Engineer: The target is a BPSL0067 family protein from the Telluria group.

Target sequence: MSYVYPKASELKGQPVVGSRQCVALVQQYAGAPTTPHWRQGDAVLGNTMLKPGTAIATFVNGRYPSHRHGNHAALYVKQGIDGIYIADQWKSEKKTEISVRFIKAQGKDKRGNYIHASDNADAFFVIE

Starting binder: QYDYSELGYLSRKEAEEIAKQLPPEQREIFFRVLKKANKEGGGKYYSTSDVYYAKKLLEMGATEEQIEKIFDNVDGPYSEFIEALKELQ

Predicted structure:
């Protein structure tokens, strides 16, 4: 079961929501549950059948960890060339509006860790 | 019984291998900032992201104080950590 807010691209420029953290966006708009309930679904990059507005995130061993840094959640917008467009937010004094932005596919390092996972299209999976 | 690797942590030994890519004088700073950011690891385990973020910020010329400030105040994606350092420089 995935969580979808079909109008995700229309969020660009609207005020950040909730706690202003990235997870609050997918919880408020797509109805995603709290992060301990999230499970890693299908890869996002290259999934041309993925519905616009599907809630997506980075995962570690199938779970969204409680680490303070390095995790990210967003609403999928569309595929691009060697990347994806996402709608997202994060908590900072300068981040007052929801962004729609492109993130590149950056692959993995030699240890199998996604390079800069929170900005790497390869590192995002459907929240289920 | 407690599998830190499944939770997205690196052991101290794994972090030491990564720290070899830093000049010796930066390695002590590296472990100090990681220990502060990962107190629940007891100096034995560090989140993978924090290990690579600390290494990258040191490579960009960050001071210990700057890394601590960034780790305490940035809640955004990886690029926000890099931008935060650029603003302090």
């Amino acid at each position: 079961m995935s969580y979808v807010y079909p109008k995700a691209s229309e969020l660009k420029g609207q005020p950040v929501v909730g706690s202003r953290q990235c997870v609050a966006l997918v919880q408020q708009y797509a109805g995603a549950p709290t992060t301990p309930h999230w499970r890693q679904g299908d890869a996002v990059l290259g999934n041309t059948m993925l519905k616009p507005g599907t809630a997506i995130a980075t995962f570690v061993n199938g779970r969204y960890p409680s680490h303070r840094h390095g995790n990210h959640a967003a609403l999928y917008v569309k595929q691009g060339i060697d990347g994806i467009y996402i709608a997202d937010q994060w908590k900072s004094e300068k981040k007052t509006e929801i962004s729609v932005r492109f993130i590149k596919a950056q692959g993995k390092d030699k240890r199998g860790n996604y390079i800069h996972a929170s900005d790497n299209a390869d590192a995002f999976f459907v929240i289920e | 019984q407690y599998d830190y690797s499944e939770l997205g942590y690196l052991s101290r030994k794994e972090a030491e291998e990564i720290a070899k890519q830093l000049p010796p004088e930066q390695r002590e700073i590296f472990f100090r900032v990681l220990k502060k950011a990962n107190k629940e690891g007891g100096g034995k385990y560090y989140s993978t992201s924090d290990v690579y973020y600390a290494k990258k910020l040191l490579e960009m010329g960050a001071t210990e104080e700057q890394i601590e400030k960034i780790f305490d105040n940035v809640d955004g994606p990886y690029s926000e950590f890099i931008e935060a350092l650029k603003e302090l420089q």

All structures and outcomes here are computed predictions, not assay measurements.

Does threonine in place of the binder's Phe81, which rests against target His69, improve recognition?

Analyst: No, predicted recognition worsens sharply. No reliable bound arrangement emerges, suggesting that the small, polar threonine cannot replace the ring's packing.

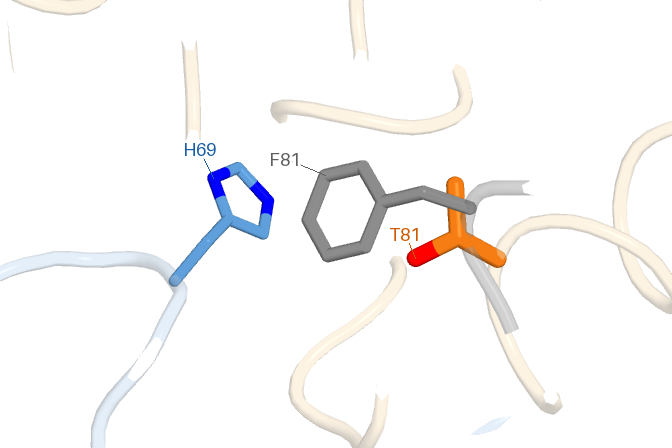
Threonine (orange) in place of Phe81 (gray), with target His69 (blue). In every panel, a dashed line is a polar contact in that particular model; the description keeps to bonds found in a majority of the models.

Engineer: Evaluate threonine in place of Glu6, asparagine in place of Tyr53 and histidine in place of Tyr78 together. On the target, Glu6's backbone hydrogen-bonds to Asn61, Tyr53 touches His69 and Gly70, and Tyr78 meets His116 and Ser118.

Analyst: Predicted affinity decreases. His78 adds a hydrogen bond to target His116, but Thr6 and Asn53 only graze the target, and binder Leu7 and Ser47 lose target His67. No single mutation can be blamed.

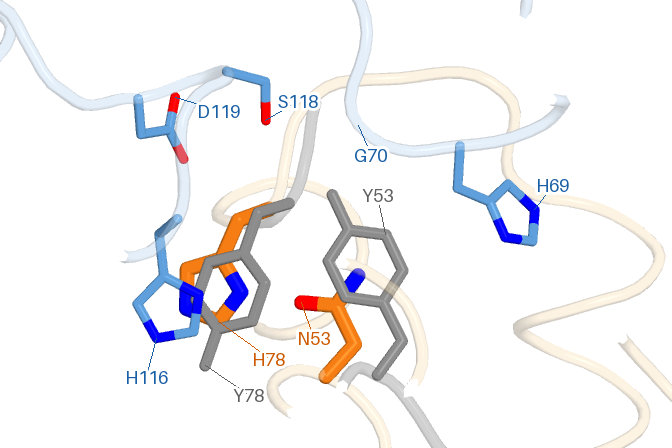
Histidine in place of Tyr78 and asparagine in place of Tyr53, with target His69, Gly70, His116 and Ser118.

Engineer: Tyr78 lies against target His116 and makes a backbone hydrogen bond to target Ser118. Is the variant with alanine in its place worse than the template, our best design so far?

Analyst: Yes, it is predicted to be worse. Ala78 keeps both contacts and adds target Asp119, so the contacts alone don't explain it. Perhaps the ring's larger surface matters.

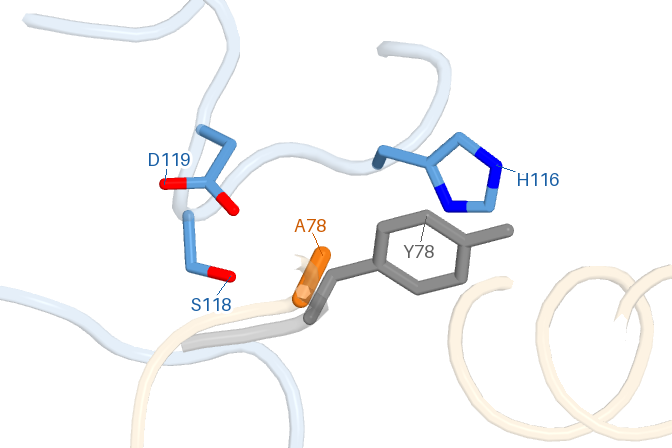
Alanine in place of Tyr78, with target His116, Ser118 and Asp119.

Engineer: Ser79 hydrogen-bonds to target Asp119 through both backbone and side chain. Does tyrosine in its place improve binding?

Analyst: No, modelled binding weakens. Tyr79 reaches target Trp90 but keeps only the backbone bond. Serine's short reach probably places its hydroxyl better for the carboxylate.

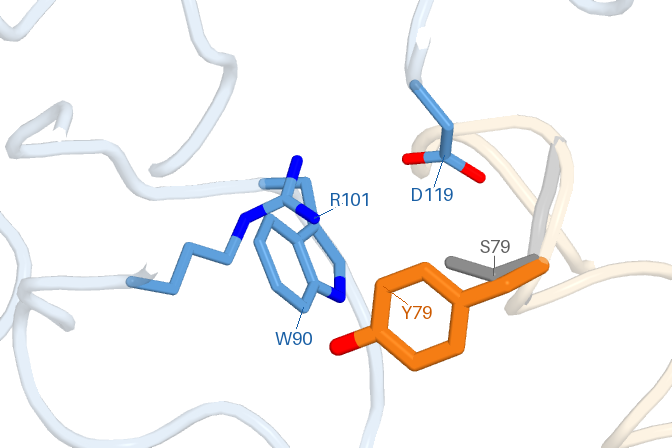
Tyrosine in place of Ser79, with target Trp90, Arg101 and Asp119.

Engineer: Would proline in place of Tyr78, the partner of target His116 and Ser118, disrupt binding?

Analyst: Yes, predicted binding is severely disrupted, with no dependable placement of the binder. Proline lacks an amide hydrogen and restricts the backbone, so it may spoil the bonding that alanine preserves.

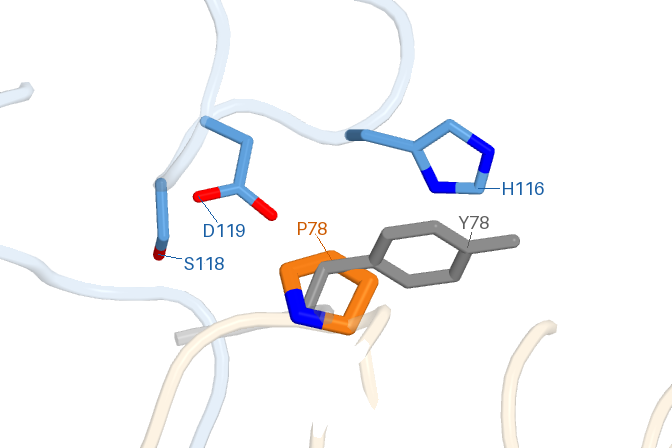
Proline in place of Tyr78, with target His116, Ser118 and Asp119.

Engineer: With glutamate in place of Ser47, which touches target His67, does the binder attach better?

Analyst: Yes, it is expected to attach better, and this becomes the template. Glu47 lies against target His67 and Arg68 and hydrogen-bonds to the backbone of Arg68 and His69. The longer side chain likely brings its carboxylate within reach of that loop's amides.

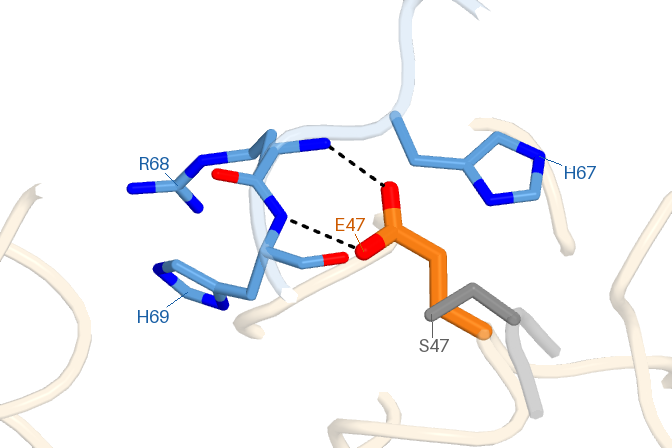
Glutamate in place of Ser47, with target His67, Arg68 and His69.

Engineer: Does tryptophan in place of Ala37, whose backbone hydrogen-bonds to target Arg68, improve recognition?

Analyst: No, computed recognition worsens greatly. Trp37 leans on Arg68, but the backbone bond goes, as do bonds from binder Glu47 to target His69 and binder Phe71 to target Arg68. The bulky indole probably crowds this loop.

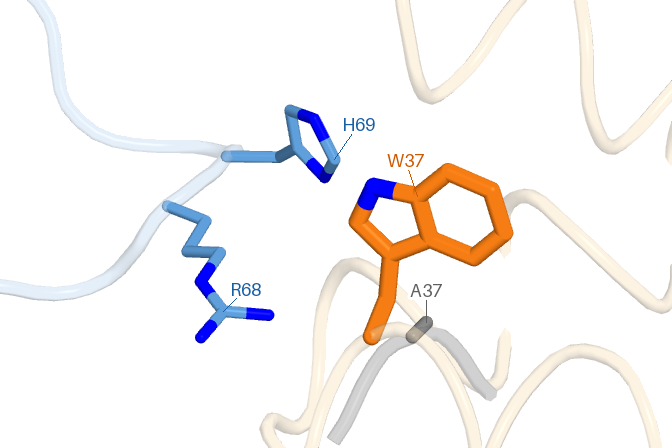
Tryptophan in place of Ala37, with target Arg68 and His69.

Engineer: Evaluate the effect on affinity of tyrosine in place of Leu10, which only brushes target Arg111.

Analyst: Predicted affinity decreases. Tyr10 hydrogen-bonds to target Asp109 and sits against Arg111, but binder Leu7 and Glu47 lose contacts along the target's His67 to His69 loop. Those losses may outweigh the gains.

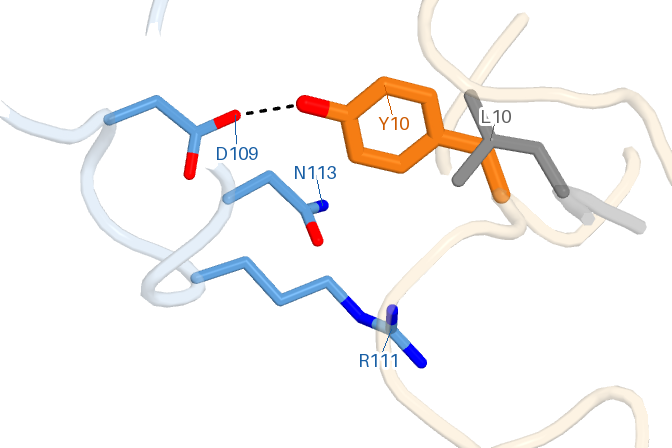
Tyrosine in place of Leu10, with target Asp109, Arg111 and Asn113.

Engineer: Take asparagine in place of Leu7, tyrosine in place of Leu10 and isoleucine in place of Thr48. Leu7's backbone bonds to target His67, while Leu10 and Thr48 skim target Arg111 and Asn113, respectively. Is this variant worse than the template?

Analyst: No, it is predicted to bind better, and all three mutations carry forward. Tyr10 hydrogen-bonds to target Arg111 and Asn113, Asn7 keeps the backbone bond, and Ile48 remains marginal. Since tyrosine alone hurts, its companions may let it fit without sacrificing the His67 loop.

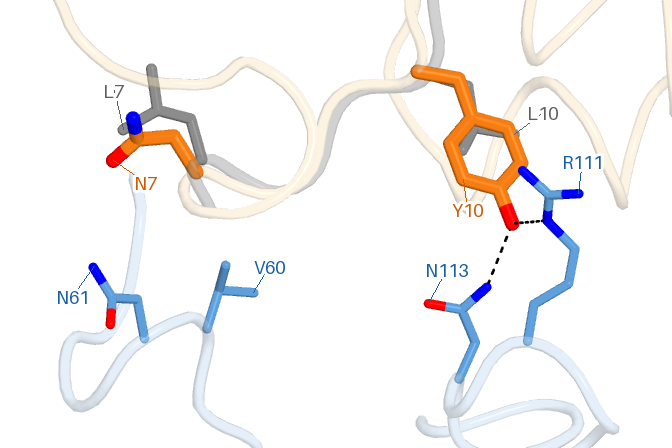
Asparagine in place of Leu7 and tyrosine in place of Leu10, with target Val60, Asn61, Arg111 and Asn113.

Engineer: Does leucine in place of Gly41, a loop residue with no lasting target contact, improve binding?

Analyst: Yes, modelled binding improves, making this the template. Leu41 has no consistent target contact either. Binder Ile18 now meets target Arg111, while some packing elsewhere is lost. The contacts give no clear explanation, though replacing glycine may stiffen the loop.

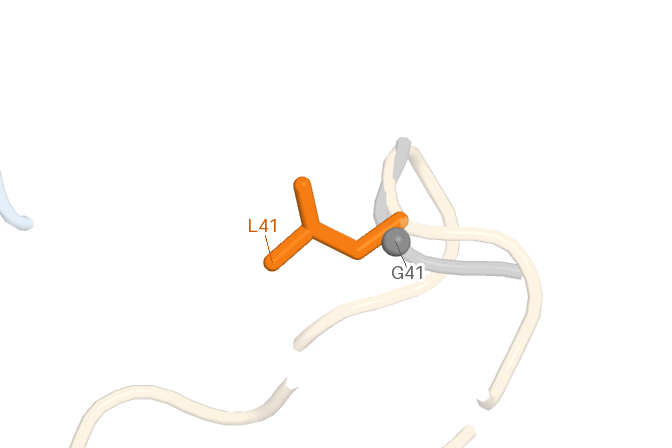
Leucine in place of Gly41, with no target residue near enough to draw.

Engineer: Would methionine in place of Glu6, serine in place of Asp50 and glutamine in place of Phe81 together disrupt binding? Glu6 touches target Asn61, while Asp50 hydrogen-bonds to target His69 and Phe81 rests against it.

Analyst: Yes, predicted binding suffers badly. Met6 still touches Asn61, but Ser50 and Gln81 scarcely reach His69. Loosening the hold on that histidine is the likely cause, though this variant cannot separate the mutations.

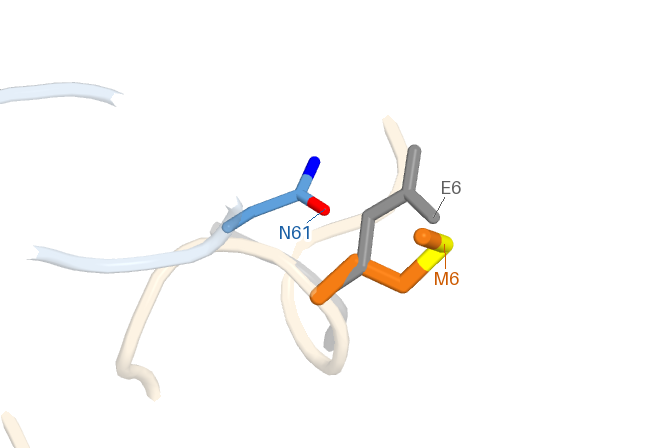
Methionine in place of Glu6, with target Asn61.

Engineer: Tyr53 now only grazes target His69, Gly70 and Ser118. With aspartate in its place, does the binder attach better?

Analyst: No, it is expected to attach less well, despite a new hydrogen bond to target His116. The ring may support nearby packing, or partly burying a charge may cost more than the bond returns.

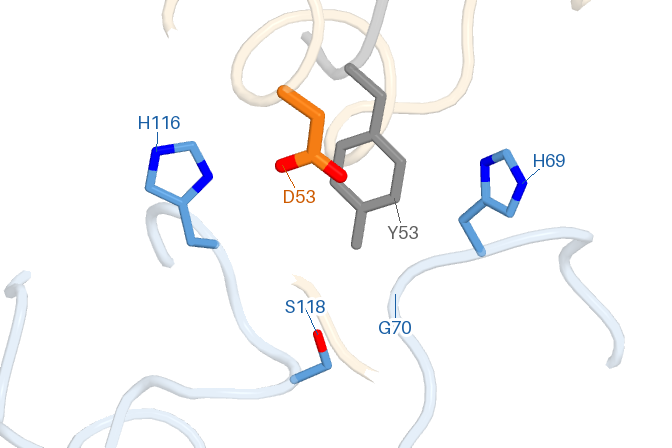
Aspartate in place of Tyr53, with target His69, Gly70, His116 and Ser118.

Engineer: Does serine in place of Glu17, which hardly contacts target Arg111, improve recognition?

Analyst: No, predicted recognition is essentially unaffected, so the template stays. Ser17 hydrogen-bonds to Arg111, but that bond may merely replace one with water.

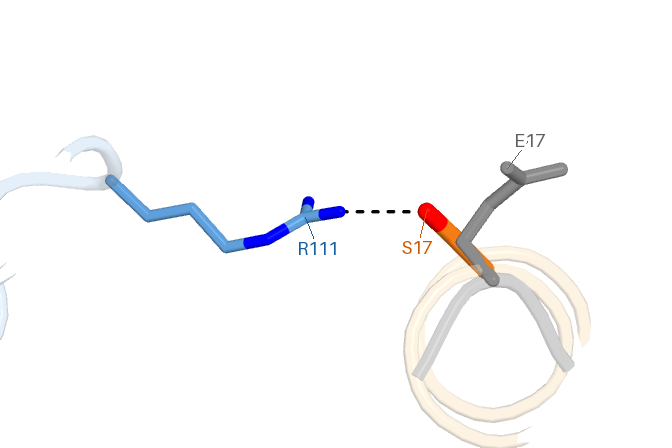
Serine in place of Glu17, with target Arg111.

Engineer: Evaluate arginine in place of Asp50, which hydrogen-bonds to target His69.

Analyst: Computed affinity falls steeply. Arg50 still bonds to His69 but brings positive charge beside target Arg68, and binder Glu47 loses part of its grip on that loop. Repulsion and crowding probably both contribute.

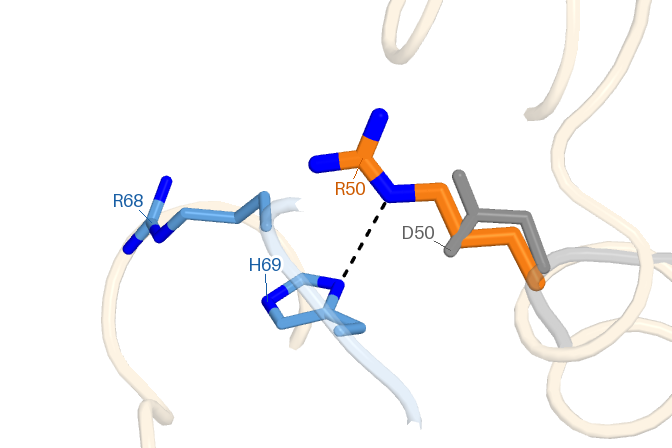
Arginine in place of Asp50, with target Arg68 and His69.

Engineer: Tyr9 lies against target His67. Is the variant with lysine in its place worse than the template?

Analyst: Yes, predicted binding is far worse. Lys9 finds no stable target partner, binder Asn7 loses its bond to His67, and binder Glu47 loses target Arg68. The aromatic ring seems to help seat this whole stretch.

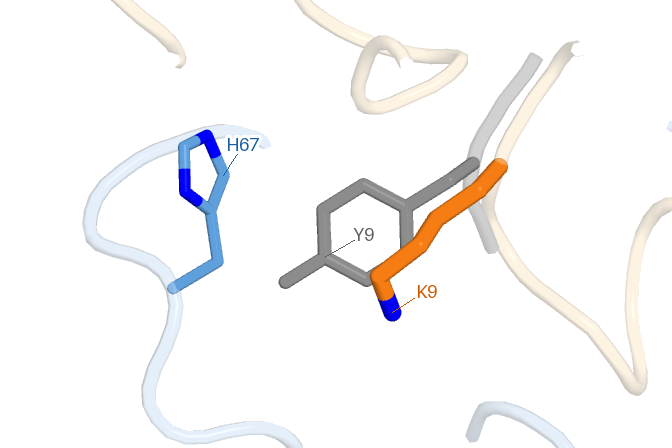
Lysine in place of Tyr9, with target His67.

Engineer: Glu80 both touches and hydrogen-bonds to target Trp90. Does leucine in its place improve binding?

Analyst: No, it is predicted to be roughly neutral, and the template keeps glutamate. Leu80 retains the packing without the bond, suggesting that the bond is dispensable.

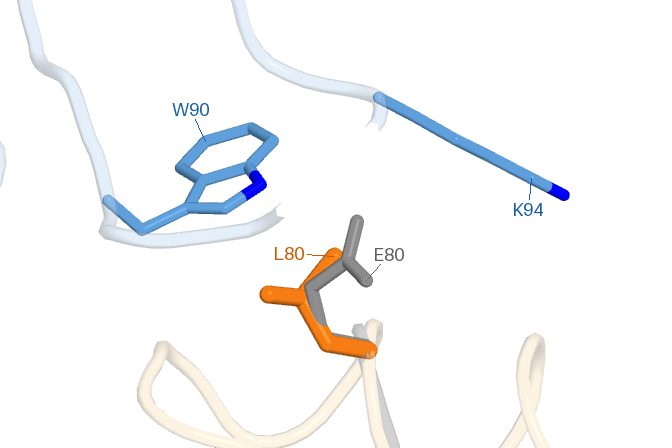
Leucine in place of Glu80, with target Trp90 and Lys94.

Engineer: Would serine in place of Phe81, which still rests against target His69, disrupt binding?

Analyst: Yes, modelled binding is heavily disrupted. Ser81 makes no persistent target contact. Like threonine and glutamine here, it apparently cannot supply the broad, nonpolar face that phenylalanine offers His69.

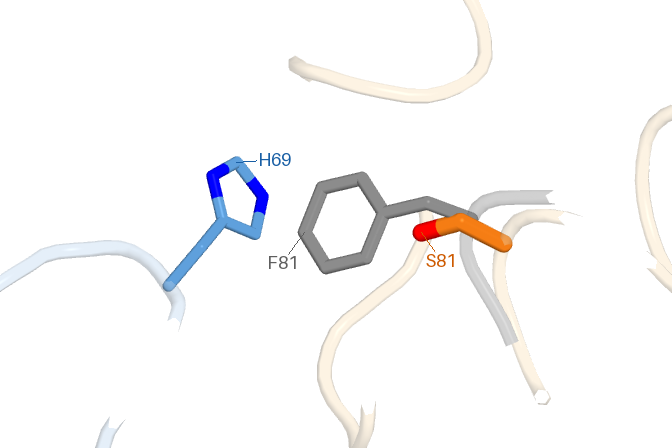
Serine in place of Phe81, with target His69.

Engineer: Which design is best overall?

Analyst: The one with asparagine in place of Leu7, tyrosine in place of Leu10, leucine in place of Gly41, glutamate in place of Ser47 and isoleucine in place of Thr48. It is predicted to bind far better than the start, with a confidently modelled interface.

Final binder: QYDYSENGYYSRKEAEEIAKQLPPEQREIFFRVLKKANKELGGKYYEISDVYYAKKLLEMGATEEQIEKIFDNVDGPYSEFIEALKELQ

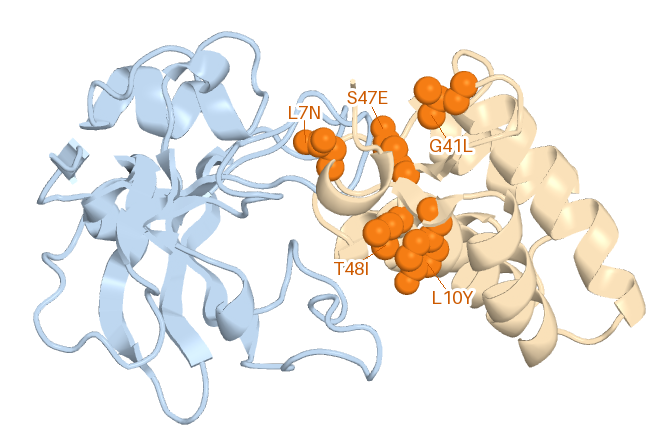
The final complex, with the target pale blue, the binder pale orange and the mutated side chains as orange spheres.

Engineer: What does this target want from a binder?

Analyst: The predictions favor a close hold on the target's His67 to His69 loop. On the binder, that means aromatic rings at 9 and 81 against the histidines, glutamate at 47 reaching the loop's backbone, and aspartate at 50 and the backbone of Phe71 supplying hydrogen bonds.

At the target's His116, Ser118 and Asp119, they favor binder Tyr78 and a small hydroxyl side chain at 79. Binder Tyr53 is worth keeping, while position 80 accepts glutamate or leucine against target Trp90. Binder Leu41 appears to help indirectly, and Tyr10 is favored only in the combination with Asn7 and Ile48.

They disfavor bulk at binder position 37, positive charge at 9 or 50, proline or alanine at 78, and smaller polar residues at 81. New contacts are not expected to pay when they loosen Glu47's hold on the target's histidine loop.